# Side-chain chemistry of a minibinder against a DUF3310 domain-containing protein

This site on a DUF3310 domain-containing protein poses a mixed chemical problem: its tryptophans, leucines and phenylalanine lie among charged side chains. A binder has to cover the oily surfaces without stranding the charges beside them. All structures and binding effects described here are computed, not measured.

Target sequence: MTQYTYHLGTPEMFAGMSECVTHLFRSKLSSDVWGFNWAELWRQSLSDDWELIAQRERVTGINDDRLLASLNEFPLVSEKYPRHDNINHPLRYTKGDIECIDAIKAATVGKTGIEAVCVANVVKYLWRYEEKNGLEDVKKARWYLERLINELSEGE

Starting binder, 68 residues in three helices: SNMTAFEQLQERRKKAMKQVIKIMEERAAAKGGPLSAEDNVTLTTFLNLIGEAKDPERILKAIKKKLN

Predicted structure:
């Protein structure tokens, strides 16, 4: 269950936003609203034409010792990334422009065991099938989705 | 200045994030190029950890040790 402390704005302003979004900015020119988490925001270079209108902080119940444990477990060698891709991917300053590992982390929040494995693999195979094995990767995603359905059905 | 405790924490987080970015960019330059895809995943992970930290300097210290 995700809880927040709201430092600016109201909870309703974040309706429909990802749970990881901590900041909302509004364009003074278009009135468009964009959401960011802290990491995305720091990598952004927003002009004076954007106004901070809301800010919240996730109440996780996790102290910094848990953050340190996560850090210690994080591998620095990324052996699971495709080797053939050239680094030609500039930083994106738009909603939904995230890396696969970040999508996996968000999708598996609060999940453990076989459920987390299935969700992670579904996201992984659907993320870049067009640059990988195409239909075969989609079929692999289907396999893990069917496995997840079976696991959830058996737990009922 | 008249910053609240939360605003002071956010400034500490921002300062720690700047150091991680600099370190990661220097490491990439030492390898002859810009940040790789793997480097960007690593950097994003570190920035998210700092952004959730109540003691961002402690997390930064651990990140520096891990990168050494």
């Amino acid at each position: 269950m995700t809880q927040y402390t709201y430092h600016l704005g109201t909870p309703e302003m974040f309706a429909g936003m990802s749970e990881c979004v901590t900041h909302l900015f509004r364009s003074k020119l278009s009135s468009d609203v964009w959401g960011f988490n802290w990491a995305e925001l720091w990598r952004q270079s927003l002009s004076d034409d954007w106004e901070l209108i809301a800010q919240r902080e996730r109440v996780t119940g996790i102290n910094d010792d848990r953050l340190l444990a996560s850090l210690n477990e994080f591998p620095l060698v990324s052996e699971k990334y495709p080797r053939h891709d050239n680094i030609n991917h500039p930083l994106r300053y738009t909603k939904g422009d995230i890396e696969c590992i970040d999508a996996i982390k968000a999708a598996t929040v609060g999940k453990t065991g076989i459920e987390a494995v299935c969700v992670a693999n579904v996201v992984k195979y659907l993320w870049r099938y067009e640059e990988k094995n195409g239909l075969e990767d989609v079929k692999k995603a289907r396999w893990y989705l069917e496995r997840l359905i079976n696991e959830l059905s058996e737990g009922e | 200045s008249n910053m609240t405790a939360f605003e002071q924490l956010q400034e500490r987080r921002k300062k720690a994030m700047k150091q991680v970015i600099k370190i990661m960019e220097e490491r990439a330059a030492a390898k002859g190029g810009p940040l790789s895809a793997e480097d960007n995943v690593t950097l994003t992970t570190f920035l998210n950890l700092i952004g959730e930290a109540k003691d961002p300097e402690r997390i930064l210290k651990a990140i520096k040790k891990k990168l050494n």

Substitutions always refer to the binder. Each candidate is compared with the parent sequence, the best design up to that point.

## 1. D55N/I59M

D55N/I59M comes out level with the parent sequence in the prediction. Binder N55, in the loop before helix 3, keeps the aspartate's backbone hydrogen bond to target D64, a bond that needs no side-chain charge. In helix 3, M59 retains target L68 and also reaches L67, without evident benefit. Neither substitution is kept.

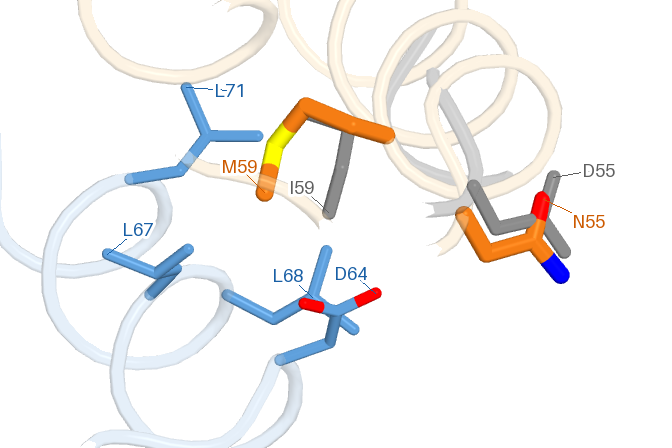
I59M and D55N near target D64, L67 and L68, with old side chains gray, new ones orange and target residues blue. Each close-up shows one of several predicted models, with close polar atoms joined by dashes; the discussion ignores those that don't recur across predictions.

## 2. A37L/L67V

With A37L/L67V, the prediction is essentially unchanged. In binder helix 2, leucine 37 meets target C100 and I101, where alanine had no stable contact. In helix 3, the shorter valine 67 only grazes target L76, which leucine lay against. Gain and loss may cancel, and the parent sequence stands.

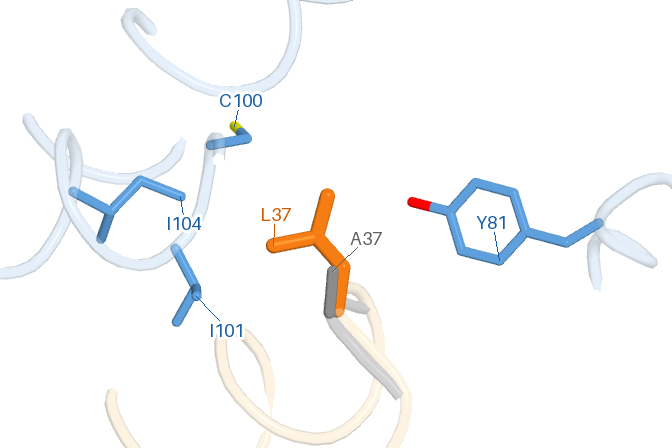
A37L near target C100 and I101, with the old binder laid onto the new pose.

## 3. K14D/L43F

K14D/L43F falls far behind in the prediction. Binder K14, in helix 1, rested against target W38, while L43, in helix 2, had no lasting contact. The candidate cannot be placed reliably, so its contacts are unknown. A short carboxylate may suit the tryptophan poorly, or phenylalanine may crowd its surroundings.

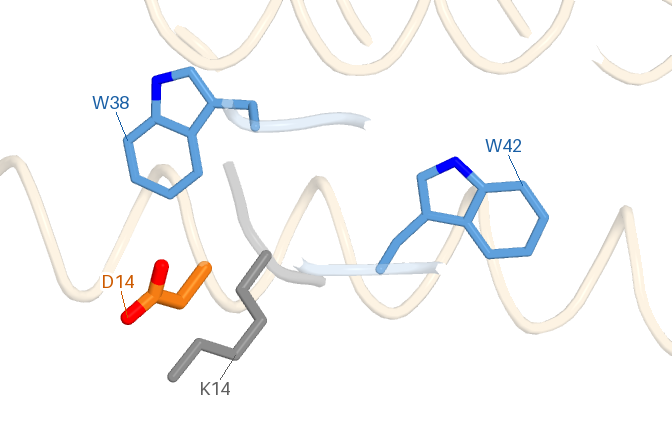
K14D beside target W38 and W42.

## 4. E38G/L49Y

E38G/L49Y makes no appreciable difference to the prediction and is set aside. In binder helix 2, Y49 keeps leucine's contacts with target L67 and L71 and adds S70, while binder E52 leaves target L67. G38 just brushes target V77 and I101, where glutamate had no regular partner. An aromatic ring appears tolerable at 49.

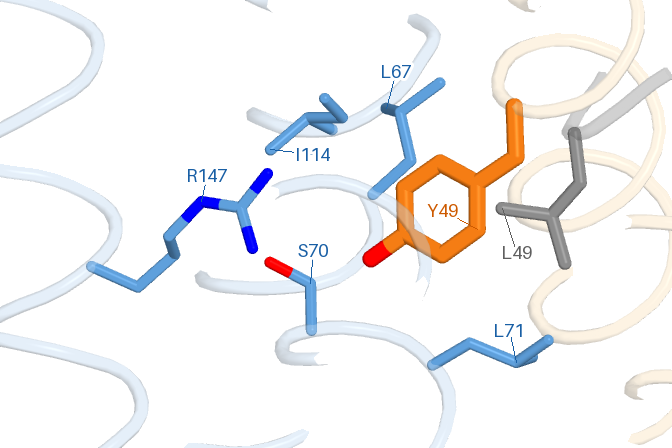
L49Y beside target L67, S70 and L71.

## 5. R13K/T44D

R13K/T44D comes out ahead in the prediction. In binder helix 1, position 13 trades a salt bridge with target E57 for packing against W38. In helix 2, T44 scarcely reached target A39 and R43, whereas D44 lies against both and forms a salt bridge with R43. Binder N40 also engages that arginine more fully, and N48 gains a hydrogen bond to the backbone of target W38.

Pairing the arginine with an acid is a plausible cause, although the lysine may contribute too. Both substitutions enter the parent sequence.

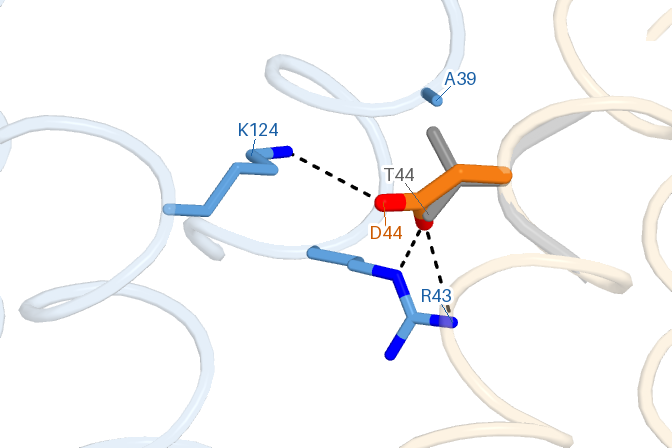
T44D near target A39 and R43, with the old binder laid onto the new pose.

## 6. F6T/T42L

The prediction puts F6T/T42L far behind. In binder helix 1, F6 lay against target H7, which threonine hardly reaches. In helix 2, L42 keeps threonine's contact with target F74 and adds L76. Losing the aromatic ring may be costly, but so may the extra bulk at 42.

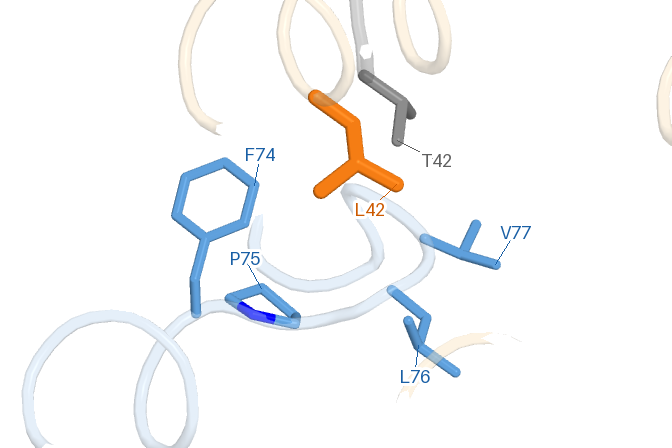
T42L beside target F74 and L76.

## 7. T42V/E52Q

T42V/E52Q comes out behind in the prediction. Both positions lie in binder helix 2. Valine preserves threonine's shape and its contact with target F74, but lacks the hydroxyl. Q52 still touches target L67 but loses glutamate's salt bridge to target R58. That lost charge pair is the more visible explanation, though it is not isolated.

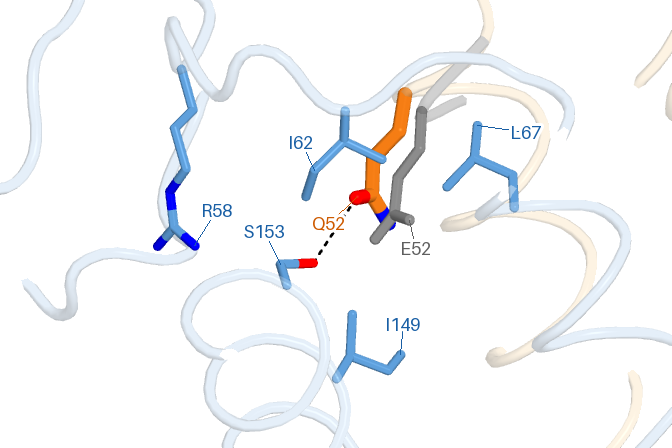
E52Q near target R58 and L67.

## 8. F6Y/A62K

F6Y/A62K also trails in the prediction. Binder Y6 retains target H7, reaches E57 and hydrogen-bonds to Q55. In helix 3, K62 lies against target L68, where alanine only skimmed L68 and L71. These added contacts do not explain the setback, though placing a charge beside leucine could carry a cost.

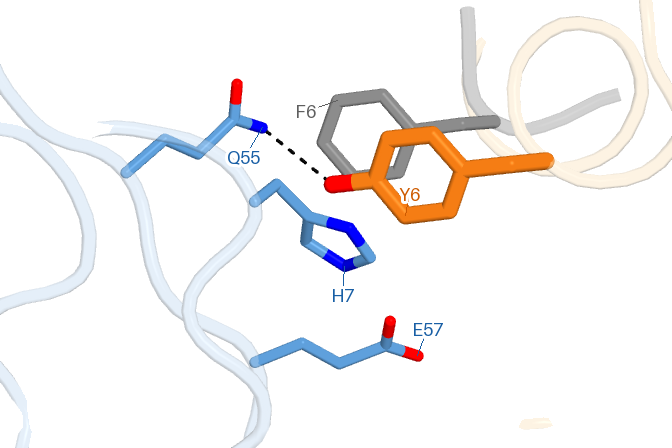
F6Y beside target H7, Q55 and E57.

## 9. M17A/N40E

M17A/N40E moves far ahead in the prediction. In binder helix 2, E40 replaces asparagine's hydrogen bonds and packing at target R43 with a salt bridge. In helix 1, M17 touched target W38, whereas the smaller A17 sits against W42. Binder K13 and I50 also gain target W42, and L47 gains R43. In exchange, binder Q10 leaves target W38, K18 leaves W42, and D44 stops packing against R43 while keeping its salt bridge.

Alanine may let the helices settle around the tryptophan while glutamate strengthens the charge pairing. Their shares cannot be separated, and both join the parent sequence.

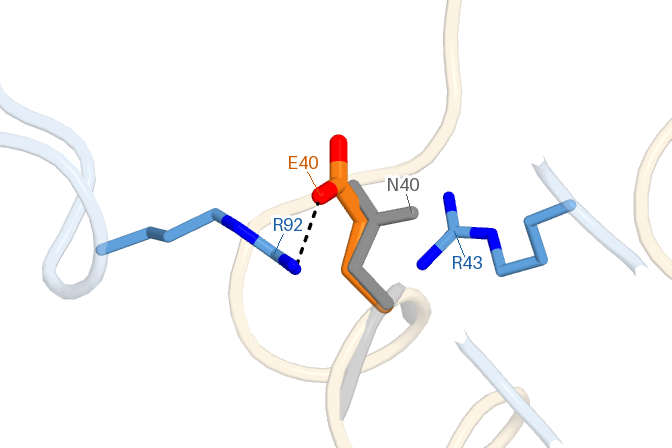
N40E near target R43 and R92, with the old binder laid onto the new pose.

## 10. K54N/D55N

K54N/D55N slips behind in the prediction. Both binder loop positions keep their backbone hydrogen bonds to target D64, but N54 loses lysine's salt bridge to target E57 and its packing against D64. D55N was tolerated in candidate 1, which points tentatively to the missing lysine.

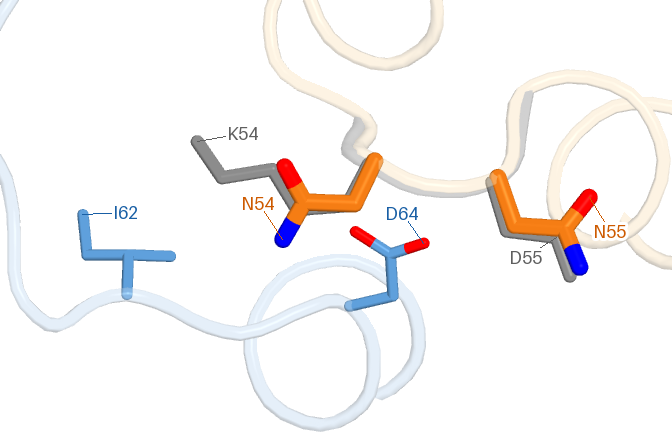
K54N and D55N near target I62 and D64, with the old binder laid onto the new pose.

## 11. K13E/L49I

For K13E/L49I, the prediction is far behind that of the parent sequence. Binder E13 keeps target W42 but loses W38. I49 touches target L67 and L71 as leucine did, while binder K66 no longer packs against target F74. Glutamate may suit the tryptophans and nearby target E57 less well than lysine does, and isoleucine's branching could also disturb the helix.

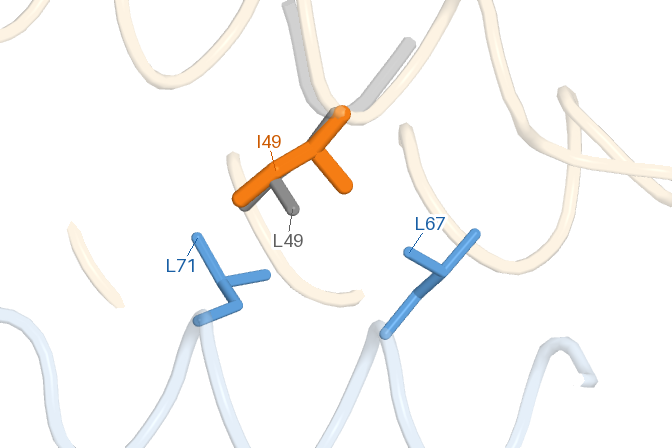
L49I beside target L67 and L71.

## 12. E38D/R58L

E38D/R58L holds level in the prediction and is not adopted. Binder D38 touches target V77 as glutamate did. In binder helix 3, L58 keeps arginine's contact with target L68 but gives up the salt bridge to target D65, which therefore looks dispensable in this pairing.

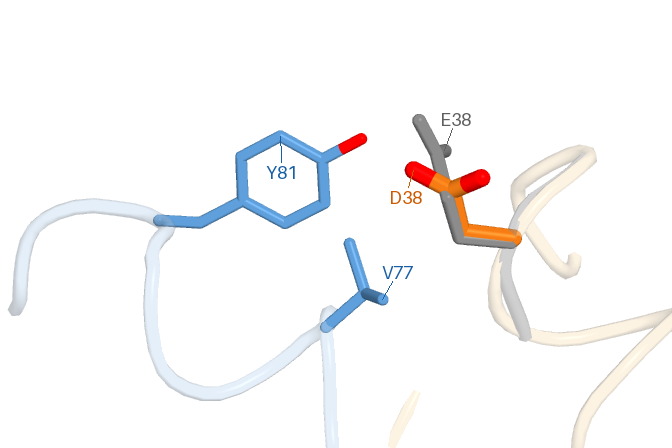
E38D near target V77 and Y81, with the old binder laid onto the new pose.

## 13. A37R/L47I

A37R/L47I lands far behind in the prediction. Neither residue at binder position 37 holds a target contact. In helix 2, I47 keeps target A39, W42 and R43 and adds W38. Its neighbours rearrange: binder K14 and K18 gain target W42 as I50 loses it, and E52 gains target W38 as K13 and G51 lose it. These exchanges do not clearly account for so large a drop.

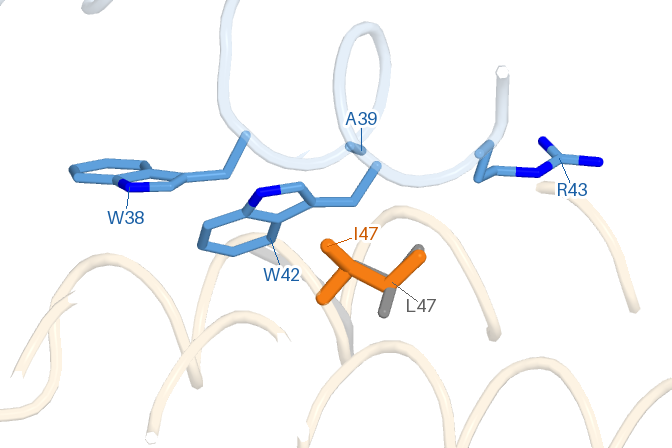
L47I among target W38, A39, W42 and R43.

## 14. L47I/I59A

L47I/I59A comes out about even in the prediction, so the parent sequence stays. Binder I47 again adds target W38, while A59 retains little of isoleucine's contact with target L68. The pose shifts: binder K13 exchanges target W38 for a salt bridge to E57, K14 replaces I50 at target W42, N48 meets target N37, and T45 leaves target F74.

Since L47I is tolerated here, suspicion in candidate 13 falls on A37R or on that particular combination.

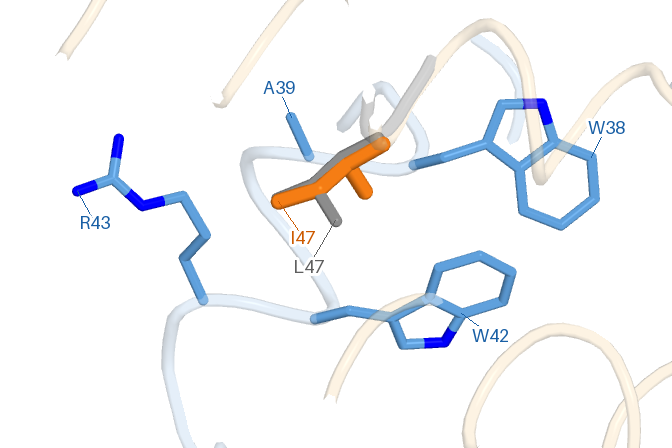
L47I beside target W38, A39, W42 and R43.

## 15. N48Y/K66I

The prediction leaves N48Y/K66I far behind. In binder helix 2, N48 hydrogen-bonded to the backbone of target W38 and A39, whereas tyrosine lies against target N37 and W143. In helix 3, K66 bonded to the backbone of target L71, N72 and F74 and packed against L71, F74 and L76. Isoleucine keeps only the L71 packing. The pose shifts, and binder Q10 regains target W38. Hydrophobic contact probably cannot replace these polar anchors, though their separate importance is unresolved.

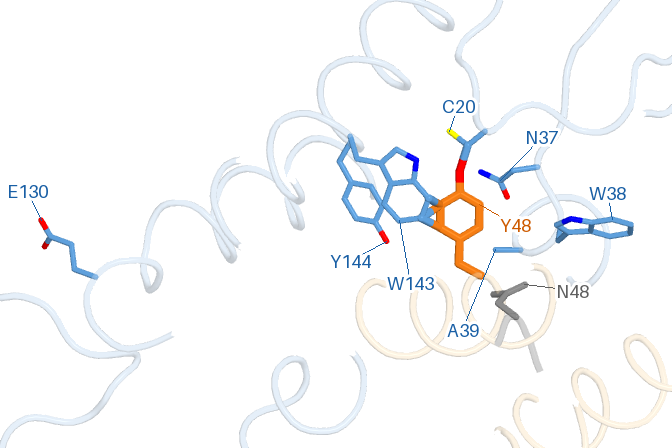
N48Y near target N37, W38, A39 and W143.

## 16. F6T/E38L

F6T/E38L comes out behind in the prediction. Binder T6 loses target H7, and L38 gives up glutamate's contact with target V77 for a glancing one with W127. The pose shifts, taking binder K13 off target W38. Both candidates carrying F6T trail, which suggests that the ring matters without proving it.

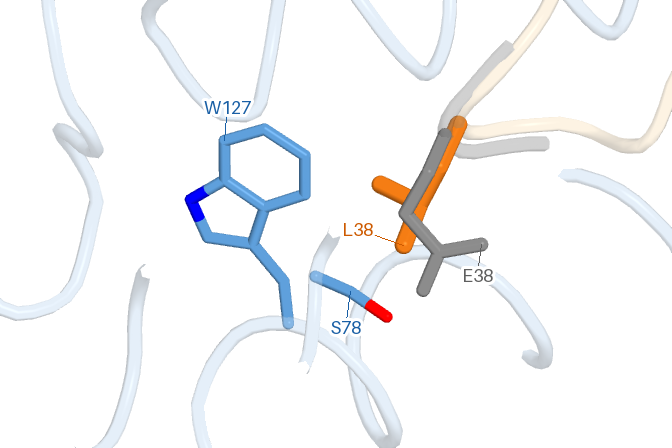
E38L near target S78 and W127, with the old binder laid onto the new pose.

## The resulting design

Candidate 9 is the overall best, carrying R13K/M17A/N40E/T44D. It comes out far ahead of the starting binder in the prediction, with a confidently modelled interface.

Final sequence: SNMTAFEQLQERKKKAAKQVIKIMEERAAAKGGPLSAEDEVTLDTFLNLIGEAKDPERILKAIKKKLN

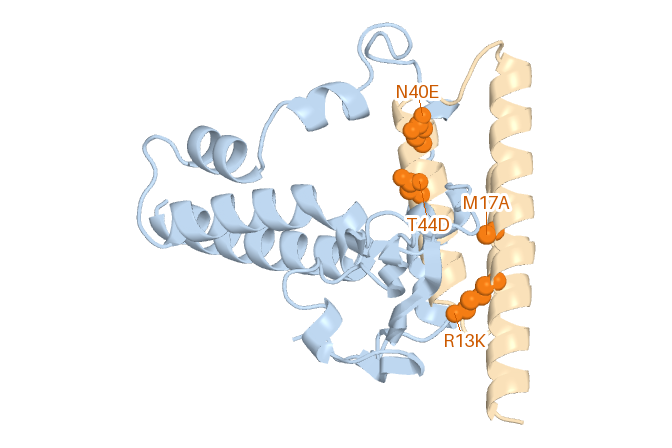
The whole final complex, with the target pale blue, the binder pale orange and side chains that differ from the start as orange spheres.

## What this target wants

The predictions favor acids at binder positions 40 and 44 facing target R43, together with lysine at 13 and a small residue at 17 by the target tryptophans. Binder I21, L47 and I50 complete the cover of target W42. Binder F46, L49, I59 and I63 supply hydrophobic packing along target L67, L68 and L71, with some latitude at 49 and 59.

They also favor keeping binder F6 against target H7, T42 against target F74, an acid at 52, lysine at 54 near target E57 and D64, and N48 and K66 as hydrogen-bond partners for the target backbone. Binder positions 38, 55 and 58 look more permissive.

Substitutions to avoid include acids at binder 13 or 14, arginine at 37, bulk at 42 or 43, lysine at 62, and hydrophobic replacements at 48 or 66. Each was tested alongside another substitution, so these warnings are provisional. Extra contact alone does not reliably improve predicted binding.